# Minibinder design against the Arsenophonus DUF2594 domain-containing protein

The target was the DUF2594 domain-containing protein from Arsenophonus.

Target sequence: MTNDCSSRPDTETIATEISCLKTFITYILKALNQADAGRAILNMEKEILAMQDPKQAEVFQRIIEQIKTAYRS

Starting binder sequence: NNLSPEEVARLIIERIESVAEVAYENGRKEVGDQILAIGEKIEKRASSDPEYPEASHEYADEYYAILDILEIVLKQ

Predicted complex (target, then binder):
């Protein structure tokens, strides 16, 4: 396999786009004071409780945990 | 009522544009610009690569989740 697997737009490109968006979320959270960041995180977790599709809720929860981990680091 | 992968990709782009508007409304111009740049990349790939709409359709739930979270954070 050549090293231009990076030219595949489907999986690797999508992962990069998703990573960029997660990075934006983390930077914004770190720029907020702790009360506002805490409220944002609580609002994210509250959104899970409103979800009717358990598959969507699992995706949401996984991403929230990734963001909380990045925020704490 | 079934949506094609191309229609799902367009809905993701529309959501991206909506979230970028929230970024601008909250004074985060650079973030809004970068969100729109991602939307333009998706639109170009969706129109030029027939495999891209199927891949983006597979990841639609992740895009929606991330964009919803980004909107929540942008509004703080």
């Amino acid at each position: 396999m050549t090293n231009d697997c990076s030219s595949r737009p489907d999986t690797e490109t999508i992962a990069t786009e998703i990573s960029c968006l997660k990075t934006f979320i983390t930077y914004i959270l770190k720029a907020l004071n702790q009360a506002d960041a805490g409220r944002a995180i609580l609002n994210m977790e509250k959104e899970i409780l409103a979800m009717q599709d358990p598959k969507q809720a699992e995706v949401f929860q996984r991403i929230i945990e990734q963001i909380k981990t990045a925020y704490r680091s | 009522n079934n949506l094609s992968p191309e229609e799902v990709a367009r809905l993701i782009i529309e959501r991206i544009e909506s979230v970028a508007e929230v970024a601008y409304e909250n004074g985060r111009k650079e973030v809004g610009d970068q969100i729109l740049a991602i939307g333009e990349k998706i639109e170009k790939r969706a129109s030029s690569d027939p495999e891209y709409p199927e891949a983006s359709h597979e990841y639609a739930d992740e895009y929606y989740a991330i964009l919803d979270i980004l909107e929540i954070v942008l509004k703080q």

All structures and effects on binding described here were computed, not measured.

## Helices 2 and 3 along target I14 to L29

Round 1 substituted I42→D in the binder's helix 2 and L74→W in its helix 3, and predicted binding was far weaker than for the starting design. I42 had grazed target E17, and L74 had rested on target I28. The variant could not be placed reliably. An acid beside E17 or an oversized ring at I28 could have been responsible. The starting design remained the running best.

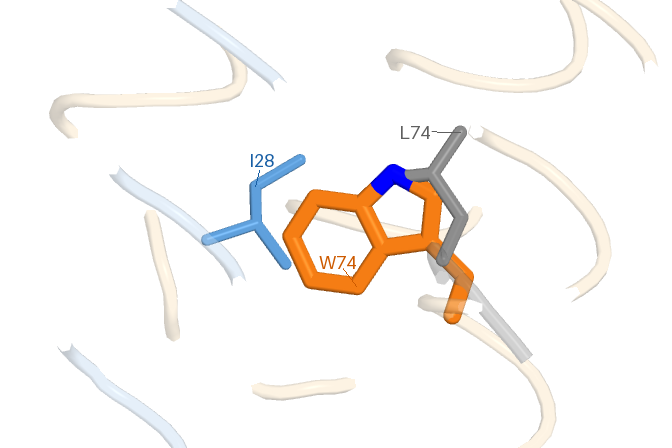
L74→W beside target I28, with the old side chain gray, the new one orange and the target blue. The close-ups each come from a single predicted structure, whose polar contacts are dashed; the text goes by what most predictions agree on, which may be fewer bonds.

With I38→L (helix 2) and Y59→M (helix 3) in round 2, modelled affinity stayed about level, and the running best was kept. Leucine preserved the packing against target E17 and L21, while methionine held target I14 but let go of I18. New contacts elsewhere, including binder L67 against target L21, may have compensated.

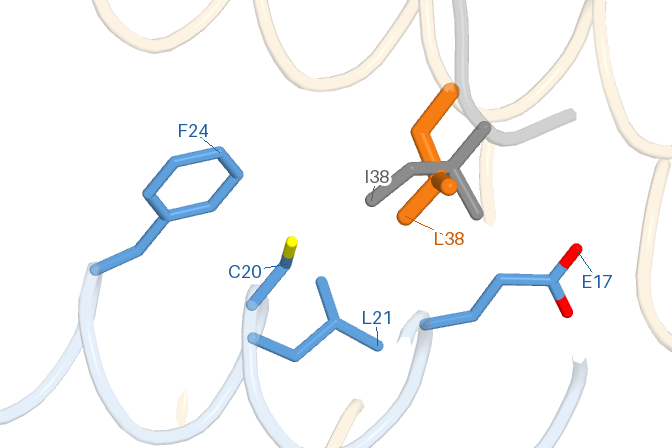
I38→L among target E17, C20, L21 and F24.

Scoring A65→S and V73→M, both in helix 3, suggested poorer binding in round 3. Serine still met target F60, and methionine added target I25 to valine's contacts with I28 and L29. However, binder D68 left target F60 and binder Q76 left target L32. A hydroxyl may have suited the aromatic surface poorly, or the longer methionine may have displaced its neighbours.

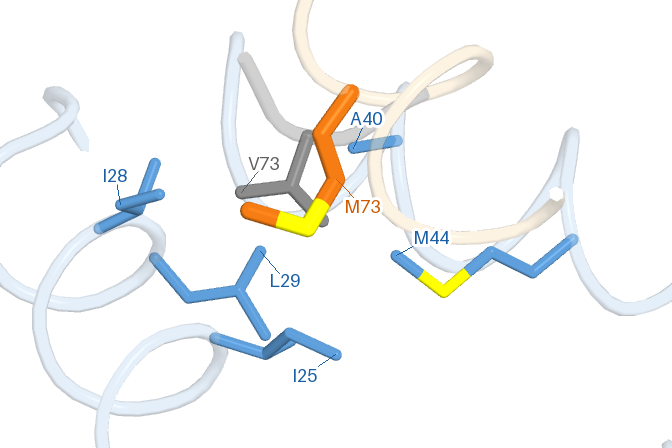
V73→M among target I25, I28, L29, A40 and M44.

## The middle of helix 3

In round 4, the E62→F and Y63→F variant lost predicted affinity. F62 kept the packing on target I18 and V59 but had no charge to pair with target R62. F63 touched more of the target helix, yet lacked the hydroxyl that had hydrogen-bonded to target E17. Extra nonpolar contact apparently did not repay the polar losses.

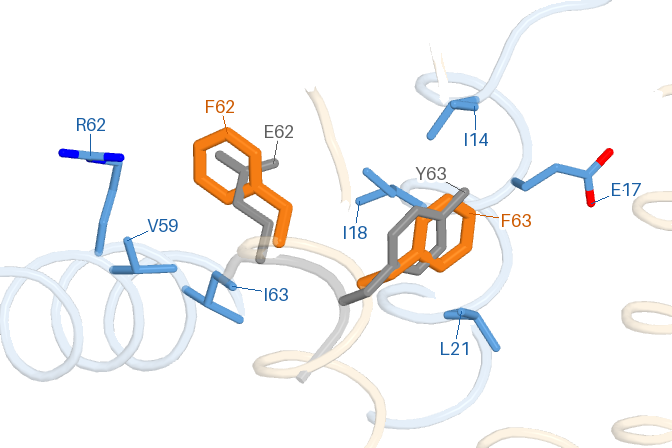
Y63→F and E62→F with target I14, E17, I18, V59 and R62.

For D61→I and Y63→V in round 5, the prediction was essentially unchanged binding, and neither was carried forward. I61 settled against target V59, which aspartate had only brushed. V63 traded target I14 and the E17 hydrogen bond for I18, while binder E62 gained a salt bridge to target K22. The hydrogen bond thus seemed dispensable, at least alongside these gains.

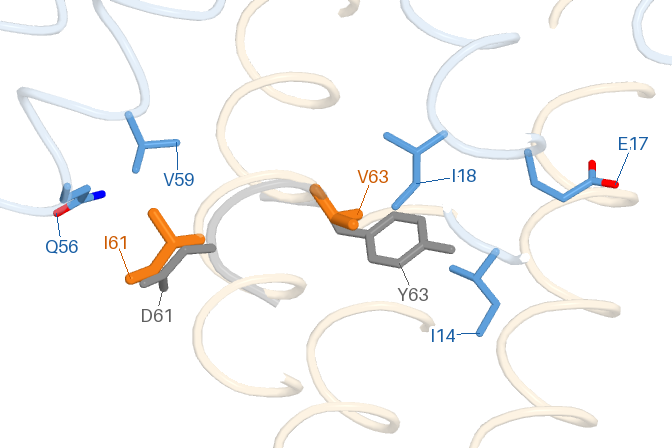
Y63→V and D61→I with target I14, E17, I18, Q56 and V59.

After E62→A and L70→V in round 6, computed affinity fell far below the running best. No dependable complex emerged. Alanine could not reproduce E62's salt bridge to target R62, and valine may have been too short to reach target I25 as L70 had.

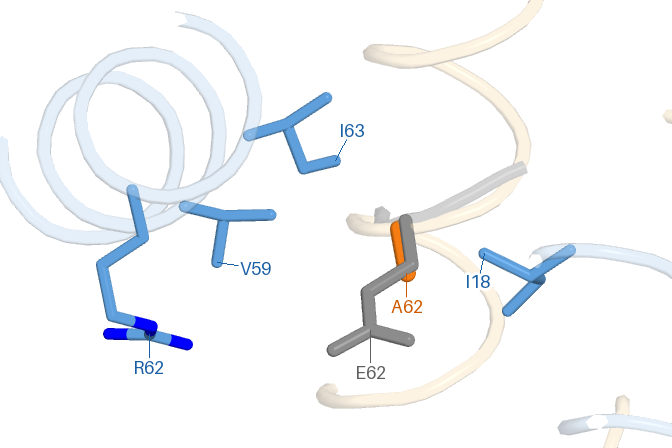
E62→A near target I18, V59, R62 and I63.

Evaluating A65→I and L70→F in round 7 pointed to poorer predicted binding. I65 extended from target F60 to V59 and I63, and F70 spread from target I25 to L21, F24 and I28, although binder D68 lost target F60. Broader contact did not mean a better fit, perhaps because the added bulk held the helices apart.

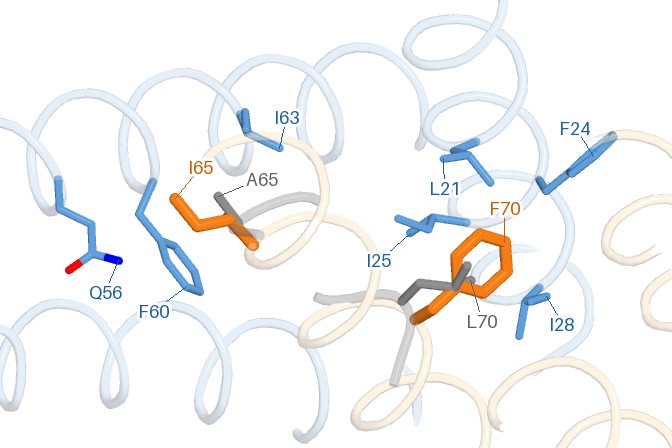
L70→F and A65→I with target L21, F24, I25, I28, F60 and I63.

## The hydrophobic surface around target I25, I28 and I63

The round 8 variant, R28→Y with I66→V, gained a great deal of predicted affinity and became the running best. In a binder loop, tyrosine replaced arginine against target I28, plausibly a better match for that nonpolar side chain. In helix 3, valine kept target L21, K22 and I63 but released I18. Binder L67, L70 and V73 newly reached target L21, F24 and I25, respectively, so the helix may have seated more closely. Neither substitution was tested alone.

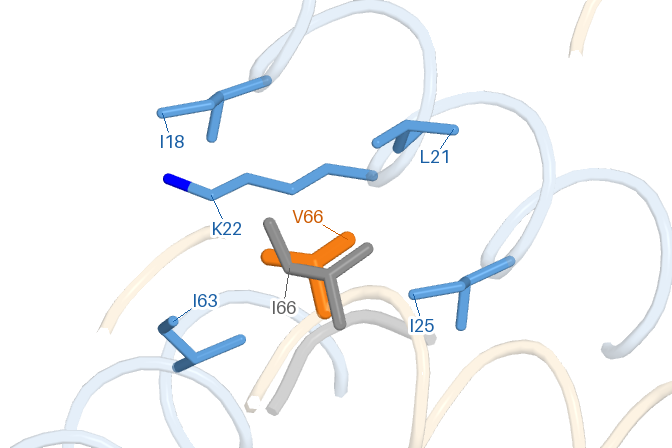
I66→V among target I18, L21, K22, I25 and I63.

Round 9 introduced Q34→A and V73→K, and predicted binding weakened sharply relative to the new running best. Q34, in helix 2, had lain against target F24, and V73 among target I25, I28 and L29. The variant's placement was uncertain, but burying lysine's charge among those hydrocarbons would probably be costly.

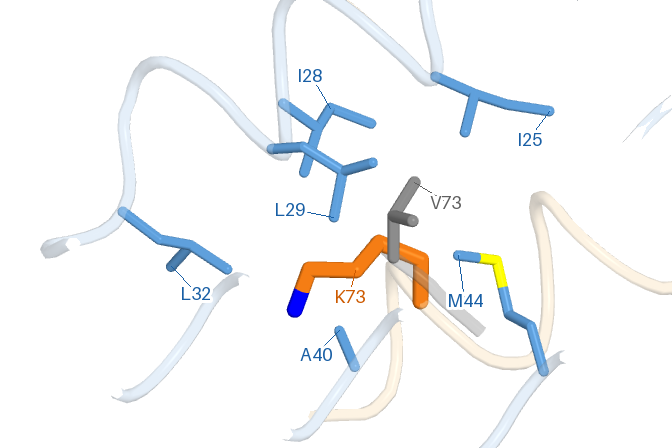
V73→K with target I25, I28, L29, L32, A40 and M44.

With Y28→H and I69→V in round 10, modelled affinity diminished. Histidine still touched target I28, though with a smaller, more polar ring. In helix 3, valine retained target I25, M44 and F60 but lost I63, possibly leaving that hydrophobic pocket underfilled. A new salt bridge from binder E62 to target K22 did not rescue the pair.

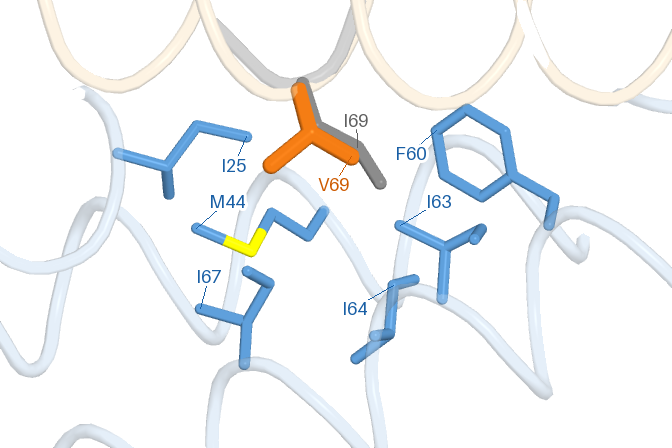
I69→V among target I25, M44, F60, I63, I64 and I67.

Scoring E62→D and V73→W suggested much poorer binding in round 11, and no trustworthy arrangement was found. Aspartate kept the charge but may have fallen short of target R62. Tryptophan was probably too large for valine's place among target I25, I28 and L29.

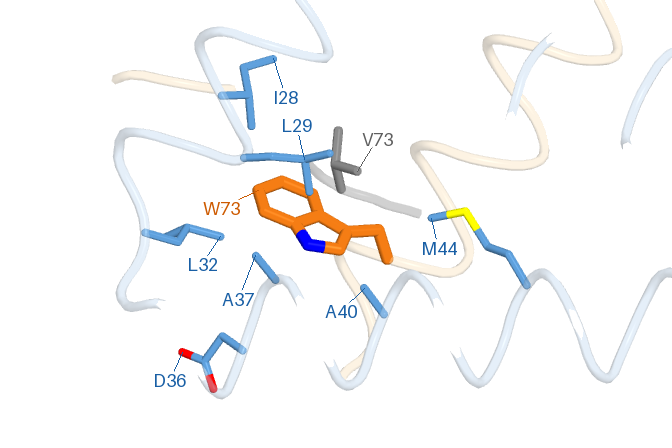
V73→W with target I28, L29, L32, D36, A40 and M44.

## The flanks near target P9 and I28

In round 12, the D49→T and L74→E variant suffered a large loss of predicted affinity and could not be positioned with confidence. D49, in a binder loop, had made no lasting target contact, whereas L74 had covered target I28. Placing a carboxylate against that isoleucine seemed the likelier cause.

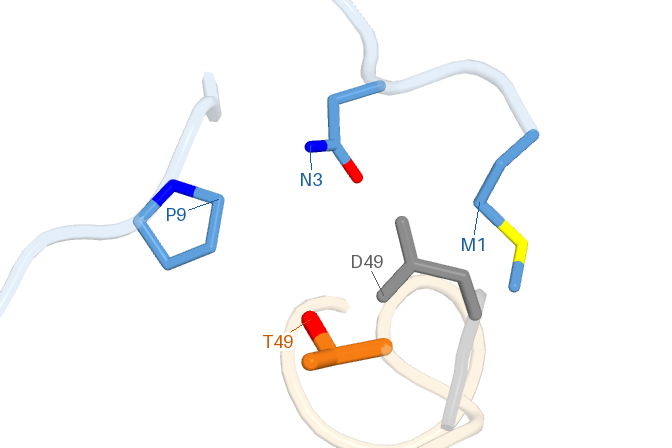
D49→T near target M1, N3 and P9, with the variant laid onto the earlier design's pose.

For R45→Y and L74→W in round 13, the prediction was far weaker binding. In helix 2, position 45 exchanged target P9 and a salt bridge to E17 for contact with I14, and binder K41 took over the bridge. W74 reached target F24 as well as I28. Binder Q34 and I35 lost F24, while binder Y28 moved onto it from I28, suggesting that the large ring had disturbed this patch.

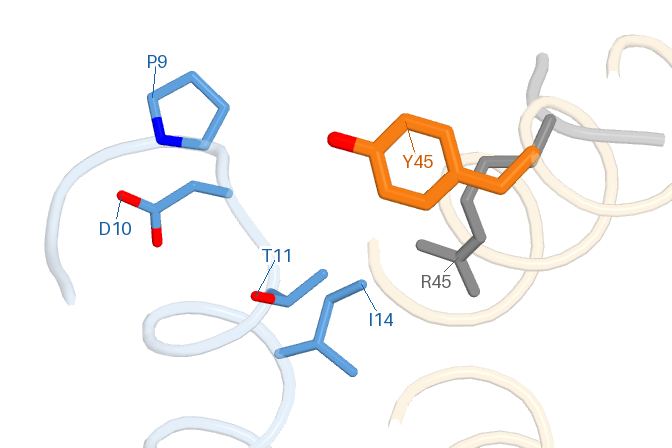
R45→Y near target P9, D10, T11 and I14, with the old binder laid onto the new pose.

## The core around target F24, M44 and F60

After V66→I and V73→M in round 14, computed affinity dropped steeply. The restored isoleucine regained target I18. Methionine kept target I28 and L29 and reached A40 and M44, but left I25, while binder I72 lost target N43 and M44. Both substitutions added volume, which may have prevented helix 3 from lying flush.

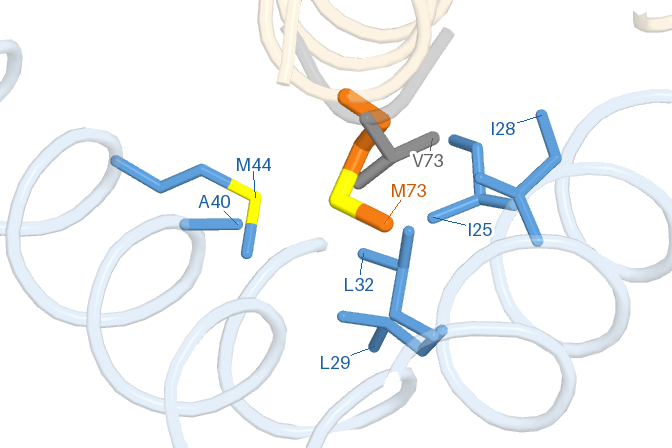
V73→M among target I25, I28, L29, L32, A40 and M44.

Evaluating Y59→F and I69→L in round 15 indicated better predicted binding, and both joined the running best. F59 kept tyrosine's contacts with target T11, I14 and I18, so these apparently needed no hydroxyl. L69 held target M44, F60 and I63 while exchanging I25 for I64, and binder V73 gained target M44. Different branching at the same volume may have suited the pocket, although either substitution could have supplied the gain.

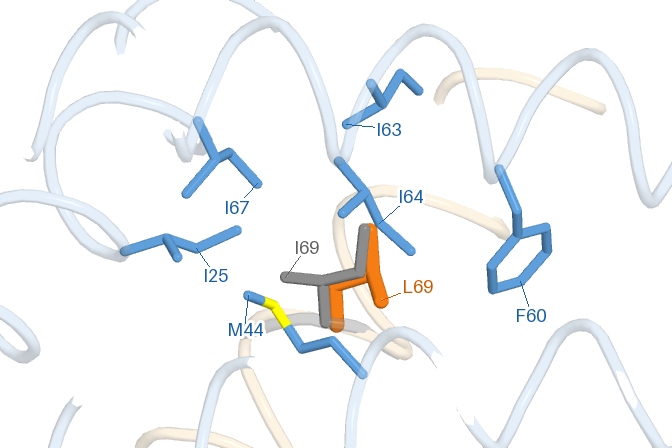
I69→L among target I25, M44, F60, I63, I64 and I67.

The round 16 variant, V31→P with L70→A, lost heavily in modelled affinity. P31 kept target F24 but swapped Y27 for I28, and proline may have distorted helix 2. A70 still touched target F24 and I25, with much less side chain to bury. Elsewhere, binder Q34 lost target F24, binder L74 slid from target I28 to F24, and binder R45 lost its bridge to target E17.

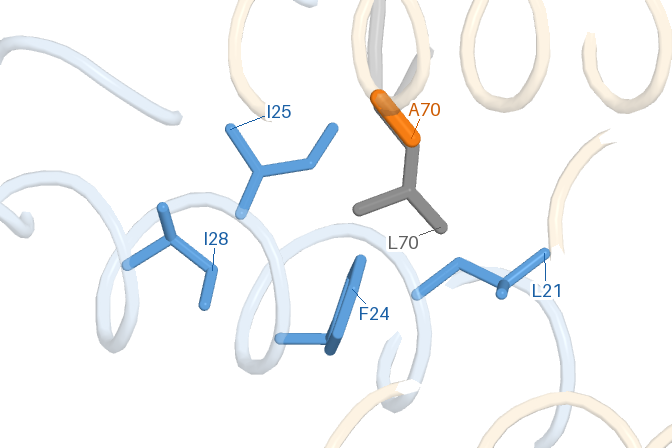
L70→A beside target L21, F24, I25 and I28.

Round 17 combined Y28→L with A65→L, and predicted binding weakened greatly. L28 no longer held target I28, and nearby binder V31 lost target F24 and Y27. L65 added target Q56 and V59 to F60, while binder E62 switched its salt bridge from target R62 to K22. Both a loosened loop and crowding at position 65 were plausible causes.

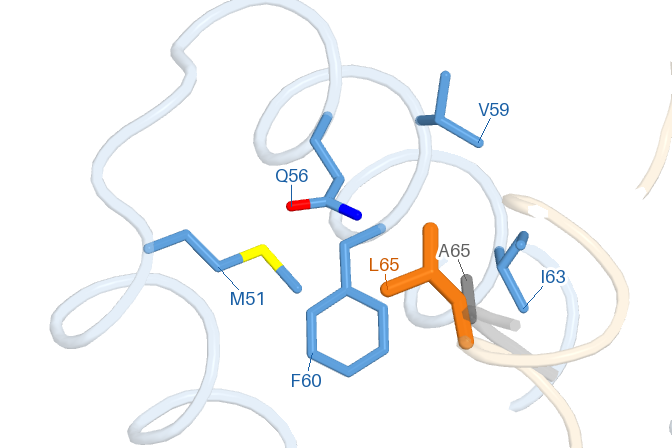
A65→L with target M51, Q56, V59, F60 and I63.

## The charged sites at target R62 and E17

With E62→F and V73→K in round 18, expected affinity was far below the running best, and the binding geometry was unresolved. Phenylalanine removed the acid paired with target R62, and lysine put a charge where valine had met target I25, I28, L29 and M44. Each had appeared in an unfavorable pair before, but their separate costs remained unknown.

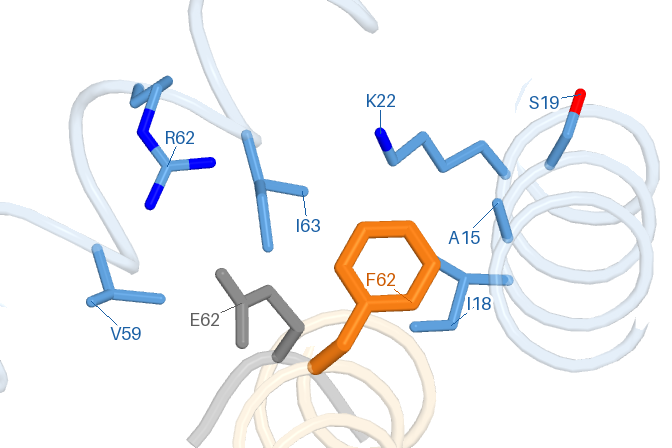
E62→F near target I18, K22, V59, R62 and I63, with the variant laid onto the earlier design's pose.

Scoring R45→L and Y64→F suggested better binding in round 19, and both were carried forward. Leucine gave up the salt bridge to target E17 and only skimmed T13 and E17. Meanwhile, binder Y52 gained a hydrogen bond to target E17, and binder I38 reached target F24. Position 64 in helix 3 had no persistent target contact before or after. The substituted residues' own contacts did not explain the gain.

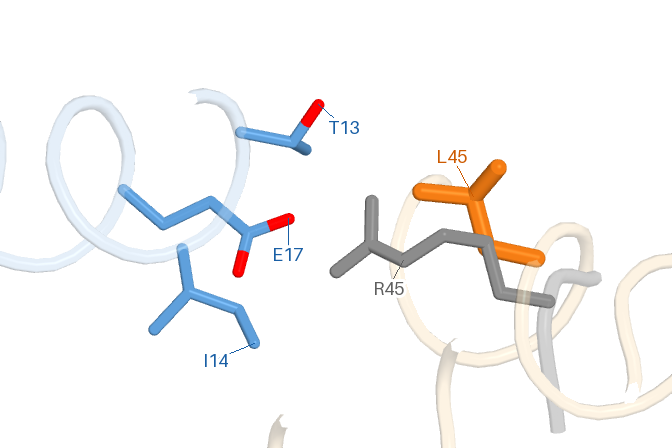
R45→L beside target T13, I14 and E17.

## The whole interface

The best design came from round 19 and carried R28→Y, R45→L, Y59→F, Y64→F, I66→V and I69→L. Its predicted binding was far better than the starting design's, and its interface was modelled with confidence.

Final binder sequence: NNLSPEEVARLIIERIESVAEVAYENGYKEVGDQILAIGEKIEKLASSDPEYPEASHEFADEYFAVLDLLEIVLKQ

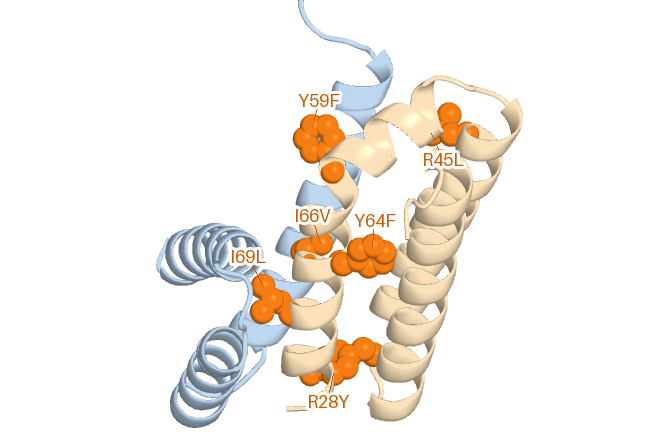
The final complex, with the target pale blue, the binder pale orange and side chains that differ from the start as orange spheres.

The predictions favored a closely fitted, nonpolar face on binder helix 3: A65 against target F60, V66 against target L21 and K22, and L69 among target M44, F60, I63 and I64. Further along, binder L70, V73 and L74 covered the target patch of F24, I25, I28 and L29, supported by binder V31, Q34, I35 and I38 around F24. Aromatic rings suited binder position 28, on target I28, and position 59, on target T11 and I14.

Among polar contacts, the predictions favored keeping binder E62 opposite target R62, since every pair that replaced it fared worse. Target E17 was more flexible about partners. It ended with hydrogen bonds from binder Y52 and Y63 and did not need a salt bridge from position 45.

Because substitutions always came in pairs, advice on single positions remains an inference. On that basis, the predictions favored avoiding charge or extra bulk at binder positions 73 and 74, anything larger than alanine at 65, shrinking 69, resizing 70, and proline at 31.